Q: My starting design is a nanobody against a flowering-plant protein, FAM136A-like. How does it sit?

Target: MDHFAAAEEQLASQRLRQKLEEVNAAAQTNLAPVQDHVNYTLQKAYFKCAYECFDRSRRQDEITNCVENCSIPLSNVQQTFENEMAQFQVSYPVFM

Starting nanobody: EVQLVESGGGVVQPGGSLRLSCAASGFPLILHIAYWYRQAAGIERELIASIMNSGNIKYVDSVKGRFTISRDNSENTMYLQMNSLRAEDTGLYYCASRDLFDSFYFNGPIYWGQGTLVTVSS

This is the structural model for those sequences.
Amino acid sequence: MDHFAAAEEQLASQRLRQKLEEVNAAAQTNLAPVQDHVNYTLQKAYFKCAYECFDRSRRQDEITNCVENCSIPLSNVQQTFENEMAQFQVSYPVFM
Amino acid sequence: EVQLVESGGGVVQPGGSLRLSCAASGFPLILHIAYWYRQAAGIERELIASIMNSGNIKYVDSVKGRFTISRDNSENTMYLQMNSLRAEDTGLYYCASRDLFDSFYFNGPIYWGQGTLVTVSS
Repeated sequence: MDHFAAAEEQLASQRLRQKLEEVNAAAQTNLAPVQDHVNYTLQKAYFKCAYECFDRSRRQDEITNCVENCSIPLSNVQQTFENEMAQFQVSYPVFM
Repeated sequence: EVQLVESGGGVVQPGGSLRLSCAASGFPLILHIAYWYRQAAGIERELIASIMNSGNIKYVDSVKGRFTISRDNSENTMYLQMNSLRAEDTGLYYCASRDLFDSFYFNGPIYWGQGTLVTVSS
């Protein structure tokens, strides 16, 4: 049994994960102003969509469904962004 | 107050099934990315599944084909159906979420449940 080789592999893997976390943190810091602007813009768009769901000709269940659907574009933007980040092999933060 | 409460954990034999539930309160789950994590003894929590309102669902390879994540918006509840359970699936299962307005790239979940224990006896 090669305890030293297994320990070296585990340490190398831990160092790689730590480096990836450092890269993710630096990217988050540098992109925060852009993220704030994007998040503000998306939030405003969601509430405008939800506001326009209210129409006296609609039943309450129709209004509820309309408002729920206003989140679909936000989900699509989030999915697109996650797909782009996966191409750079940047992992989401996990408890370490 | 924002809360996530898991239920449905228990002891099951290999090959068996369990269904976990995560009831959310204080916020509409449809406006969050919802996640299932698990943590086996002695290791870090791992993300195993996620779901968004667009119907976009992701699984880690080790559970694909065996686990199914779903959501019931009228109940504000997320589910994890676990089939063909194996001993290595034993662990504490957490539901978690993040507001769709608060993260697009690097942040993990903000809200966490307390976990529900799943034991697959060998």

A: It has no reliable placement on the target. All structures here are modelled, and binding effects are computed from them, not measured. Numbering runs sequentially along each chain, not by an antibody scheme.

Q: Tighter or looser binding after M52L+N56T+Y105L?

A: These CDR2 and CDR3 residues have no assignable contacts to begin with. Looser, by prediction. The variant doesn't settle either, so contacts can't explain it.

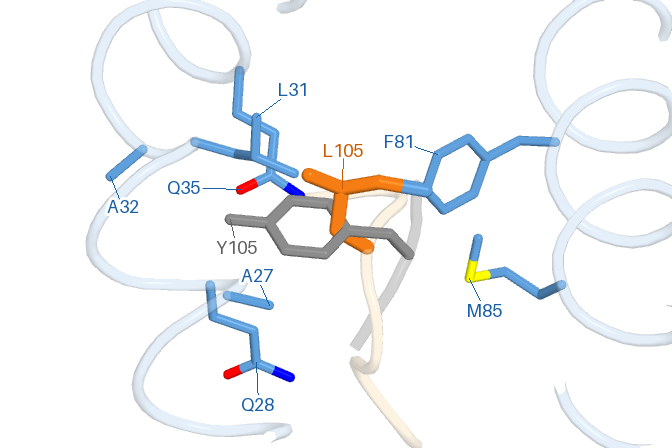
Y105L near target Q28, Q35 and F81, with the old side chain gray, the new one orange and target residues blue. Dashes in these pictures mark polar contacts in a single prediction; the text goes by what most predictions agree on, which may be fewer bonds.

Q: Is G55V favourable or unfavourable?

A: G55, in CDR2, has no side chain and no defined partner. The prediction is strongly favourable, making this the working design. The nanobody now settles, with V55 against target I72. Valine probably supplies a hydrophobic foothold and may stiffen the loop.

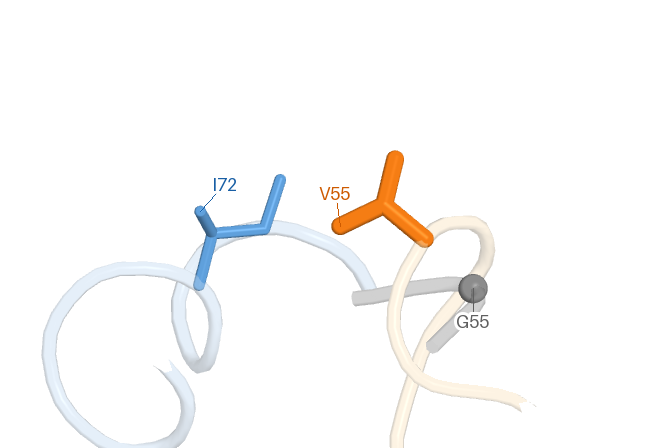
G55V beside target I72, with the old binder laid onto the new pose.

Q: Characterise the effect of I33L+L100Y+F106N.

A: In CDR1, I33 grazes target Q78. In CDR3, L100 rests on target Y46, S71 and L74, while F106 skims Q78 and E82. Unfavourable: predicted binding suffers. Y100 loses target Y46, N106 disengages, and CDR2 loses contacts with target E68 and N69. Tyrosine may fit poorly, though it isn't isolated here.

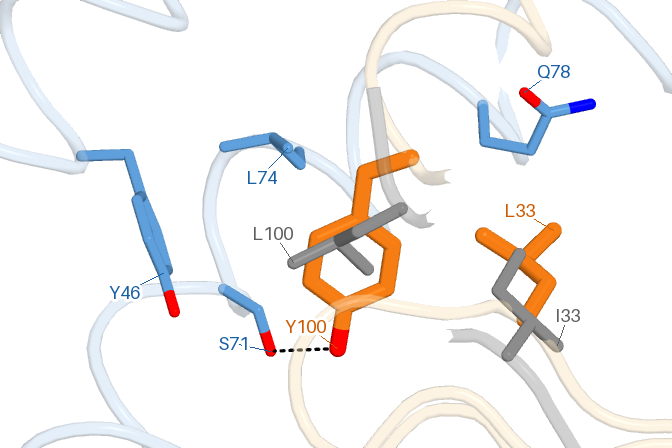
L100Y and I33L with target Y46, S71, L74 and Q78.

Q: How's binding affected by L31R+S54I+Y105F?

A: Binder L31 lies against target Y46, S54 hydrogen-bonds to target N69, and Y105 meets target Q35. Negatively, in the model. R31 and I54 make only glancing contacts, although F105 adds target F81. Losing CDR1 packing and serine's hydrogen bonds could both matter.

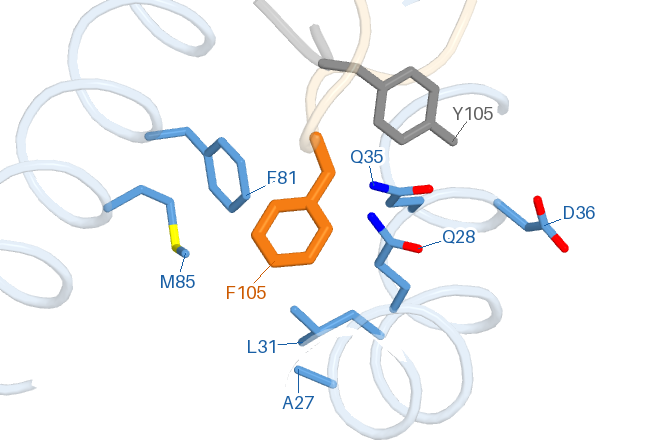
Y105F near target Q35, D36 and F81.

Q: Is L100M an upgrade?

A: L100 sits against target Y46, S71 and L74. Yes, a predicted upgrade, and it joins G55V in the working design. M100 keeps those partners, and its backbone hydrogen-bonds to target Q78, though S54's backbone bond to target N69 goes. A flexible, unbranched hydrophobic chain may fit better between these helices.

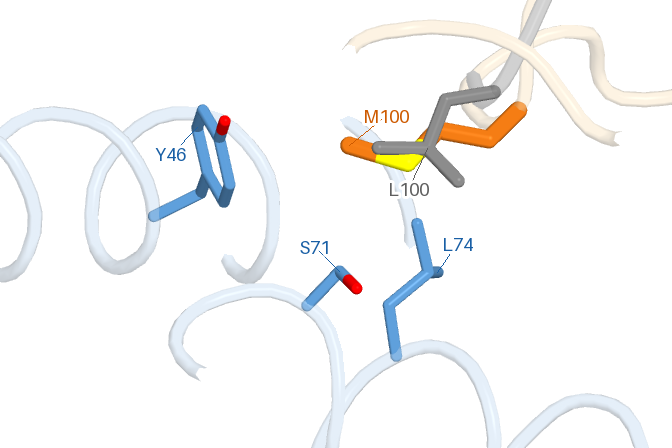
L100M against target Y46, S71 and L74.

Q: Does M52Q+M100I+Y105H damage binding?

A: M52 covers target L74, S75 and Q78, M100 sits as just described, and Y105 engages target Q78 and E82. It does; modelled binding suffers. Q52 keeps only target S75, I100 loses target S71 and Q78, and H105 has no lasting partner. Thinner packing at any of these positions could be responsible.

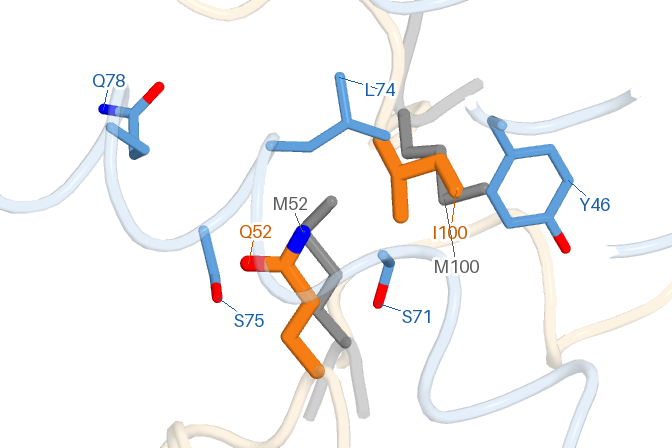
M100I and M52Q with target Y46, S71, L74, S75 and Q78.

Q: Tighter or looser after I30L+L31V+N107S?

A: I30 leans on target V67 and E68, binder L31 on target Y46, and N107 brushes target Q28. Looser, as computed. L30 and V31 barely reach the target and S107 disengages, despite a new S103 hydrogen bond to target Q78. CDR1 may need the right shape as well as hydrophobicity.

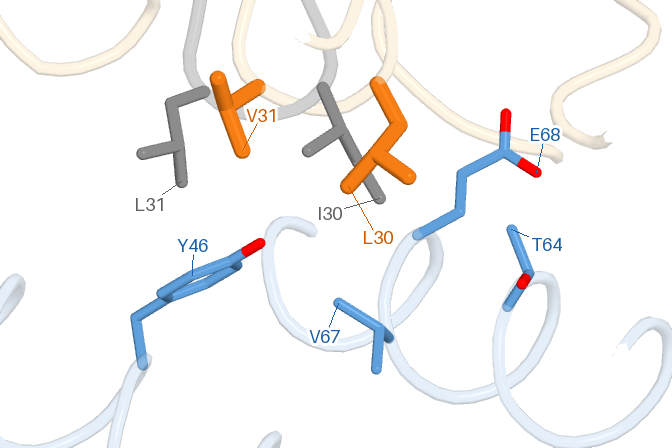
I30L and L31V near target Y46, T64, V67 and E68.

Q: Would you call M100R favourable or unfavourable?

A: M100 nestles against target Y46, S71 and L74, its backbone bonded to Q78. Strongly unfavourable, the prediction says. The nanobody loses any dependable placement, probably because this largely nonpolar site accommodates a long, charged side chain poorly.

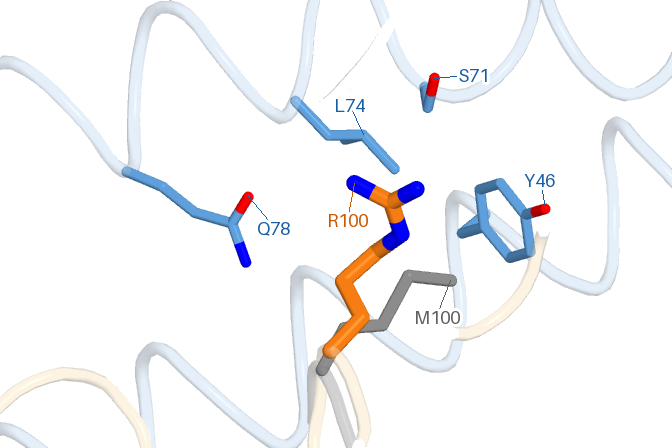
M100R with target Y46, S71, L74 and Q78.

Q: What is the effect of R98L?

A: R98, in CDR3, has no consistent target partner. Neutral: predicted binding is about the same, so it isn't kept. L98 has no partner either. Elsewhere, hydrogen bonds to target Q35 and D36 appear while packing against Q28 goes.

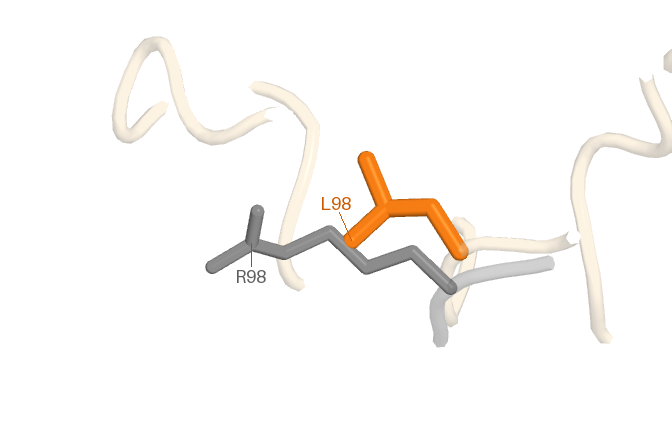
R98L, with no target residue close enough to draw.

Q: How's binding affected by G108S?

A: G108, further along CDR3, makes no regular target contact. It isn't, really, in the model, and glycine stays. Serine also finds no partner, which may explain the indifference, although M52 slips off target Q78.

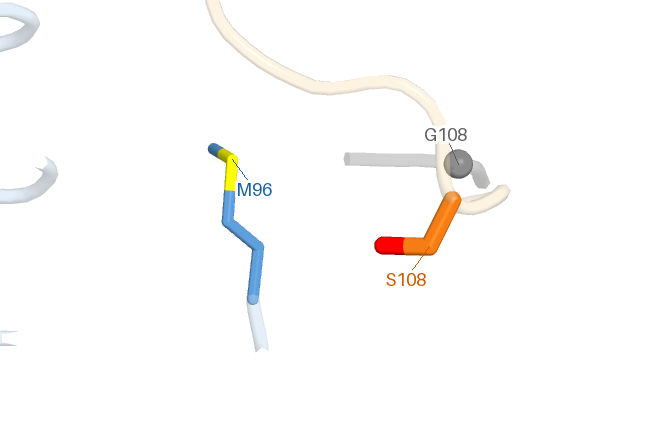
G108S near target M96.

Q: Is M52L+S103H+N107Y an upgrade?

A: M52 spans target L74, S75 and Q78, S103 hydrogen-bonds to target D36, and N107 grazes target Q28. No, a large predicted downgrade. L52 and M100 both lose target Q78, the bond to D36 disappears, and the new rings make only faint contact. Those losses plausibly add up, but no single mutation can be blamed.

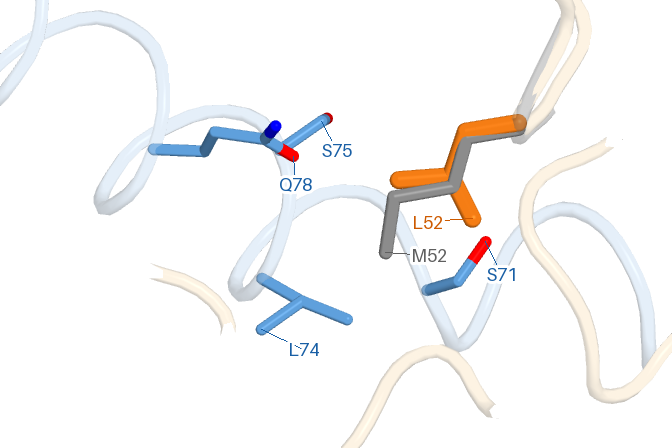
M52L beside target S71, L74, S75 and Q78.

Q: Assess whether M52F damages binding.

A: Again, M52 starts on target L74, S75 and Q78. It doesn't; computed binding is about level, and methionine stays. F52 keeps those partners and adds target S71, while other binder residues lose contacts with target I72, Q78 and Q28. The gains and losses may cancel.

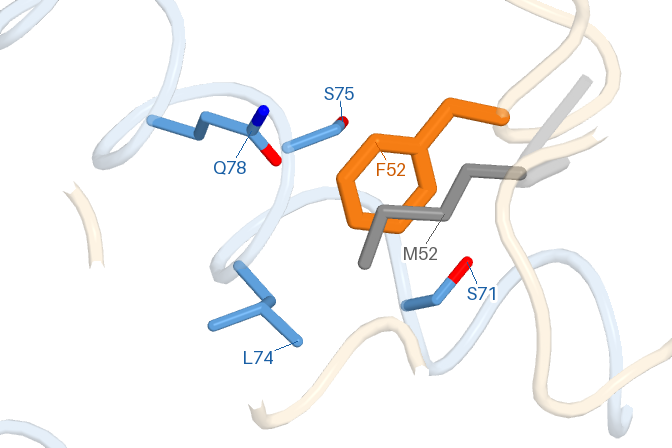
M52F beside target S71, L74, S75 and Q78.

Q: Tighter or looser after F101M?

A: F101, in CDR3, lies among target Q43, Y46, F47 and L74, its backbone bonded to N39. Much looser, by prediction. M101 keeps the packing partners, but its backbone bond moves to target Q43, and neighbouring M100 loses target Y46 and Q78. The flat ring probably suits this aromatic patch and braces the loop.

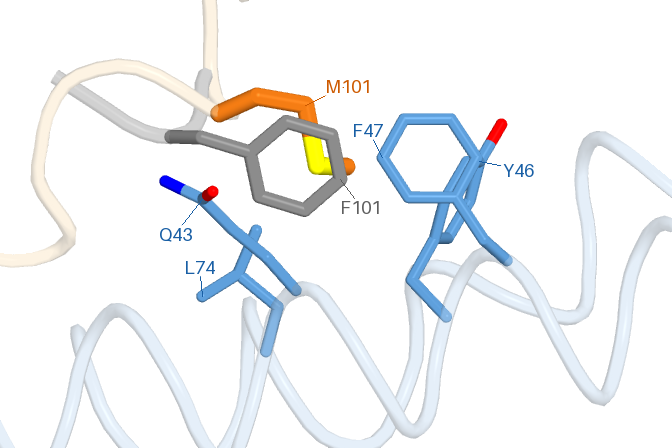
F101M among target Q43, Y46, F47 and L74.

Q: Is Y35F+R98L+F106P favourable or unfavourable?

A: Y35, in CDR1, and R98 lack steady partners, while F106 rests on target Q28 and F81. Favourable in the model, so all three enter the working design. The pose shifts: F35 and L98 meet target V94, and P106 meets target Y92. Framework Y37 hydrogen-bonds to the backbone of target P93, and framework L47 reaches target V94 and M96, while M100 gives up its bond to target Q78. A more hydrophobic face seems to receive the target's tail. R98L alone was neutral, so the gain presumably needs at least one of the others.

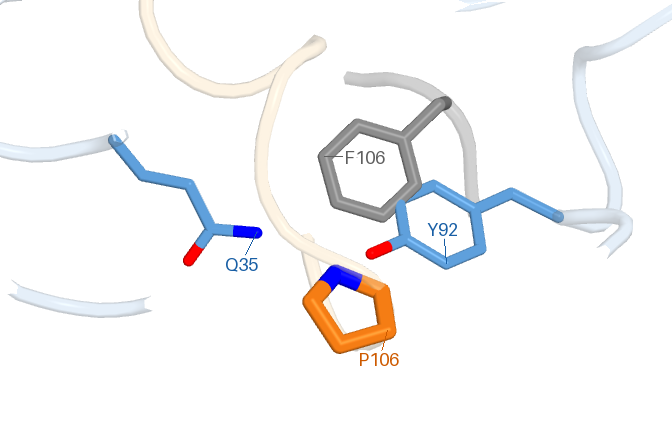
F106P with target Q35 and Y92, the old binder laid onto the new pose.

Q: Characterise I30Y+V55N+Y59W.

A: I30 contacts target V67 and E68, V55 sits on target I72, and CDR2's Y59 skims target M96. Very unfavourable: predicted binding suffers greatly. Y30 adds target T64 and N55 still meets target I72, but W59 has no partner and the framework loses contacts with target P93 and V94. Polar asparagine may suit isoleucine poorly, and the loosened tail may contribute.

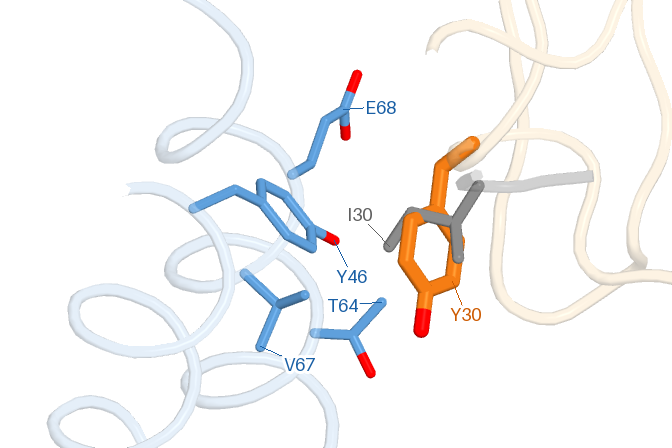
I30Y near target Y46, T64, V67 and E68.

Q: How's binding affected by N56L+S103E+P106I?

A: N56 lies against target S75, S103 brushes target L74 and Q78, and P106 rests on target Y92. Very negatively, according to the prediction. No trustworthy pose remains, so contacts can't identify the cause.

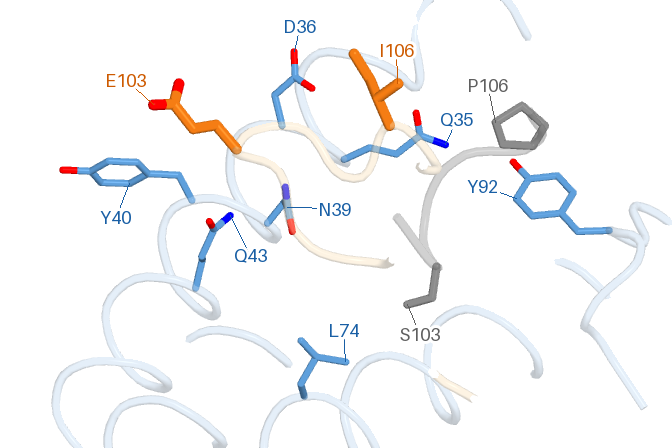
P106I and S103E near target Q35, D36, L74 and Y92, with the variant laid onto the earlier design's pose.

Q: Which design comes out best?

A: The one carrying Y35F+G55V+R98L+L100M+F106P. It is predicted to bind far better than the start, with moderate confidence in its interface.

Final nanobody: EVQLVESGGGVVQPGGSLRLSCAASGFPLILHIAFWYRQAAGIERELIASIMNSVNIKYVDSVKGRFTISRDNSENTMYLQMNSLRAEDTGLYYCASLDMFDSFYPNGPIYWGQGTLVTVSS

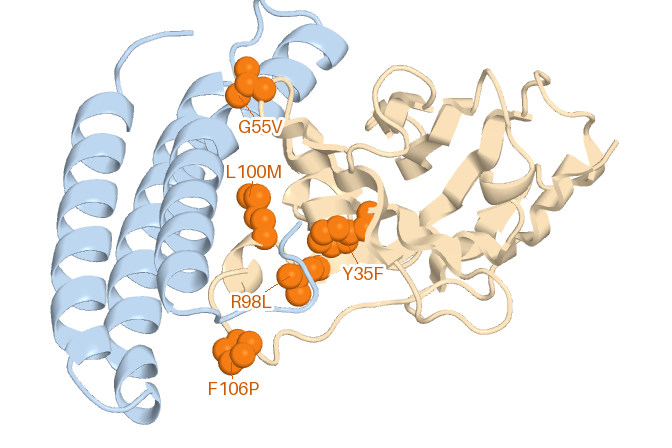
The final complex, with the target pale blue, the binder pale orange and side chains that differ from the start as orange spheres.

Q: What does this target want from a binder?

A: The predictions favour well-fitted hydrophobic side chains against its helices. Single mutations support valine at binder position 55 against target I72, methionine at 100 between target Y46 and L74, and phenylalanine at 101 beside target Y46 and F47. Position 52 accepts methionine or phenylalanine. Binder I30 and L31 extend the packing, and F104 covers target V38, L42, V77 and F81.

Polar contacts surround these: binder N53 and S54 hydrogen-bond to the helix bearing target N69 and S75, while binder K58 and R71 form salt bridges with target E82 and E68, respectively. The target's tail appears to prefer nonpolar F35, L98 and P106, supported only as a group.

The predictions argue against arginine at 100, glycine at 55 and trading the ring at 101 for methionine. Less certainly, since those mutations came in combinations, they discourage reshaping 30 and 31, removing the hydroxyl at 54, or making 52 or 55 polar.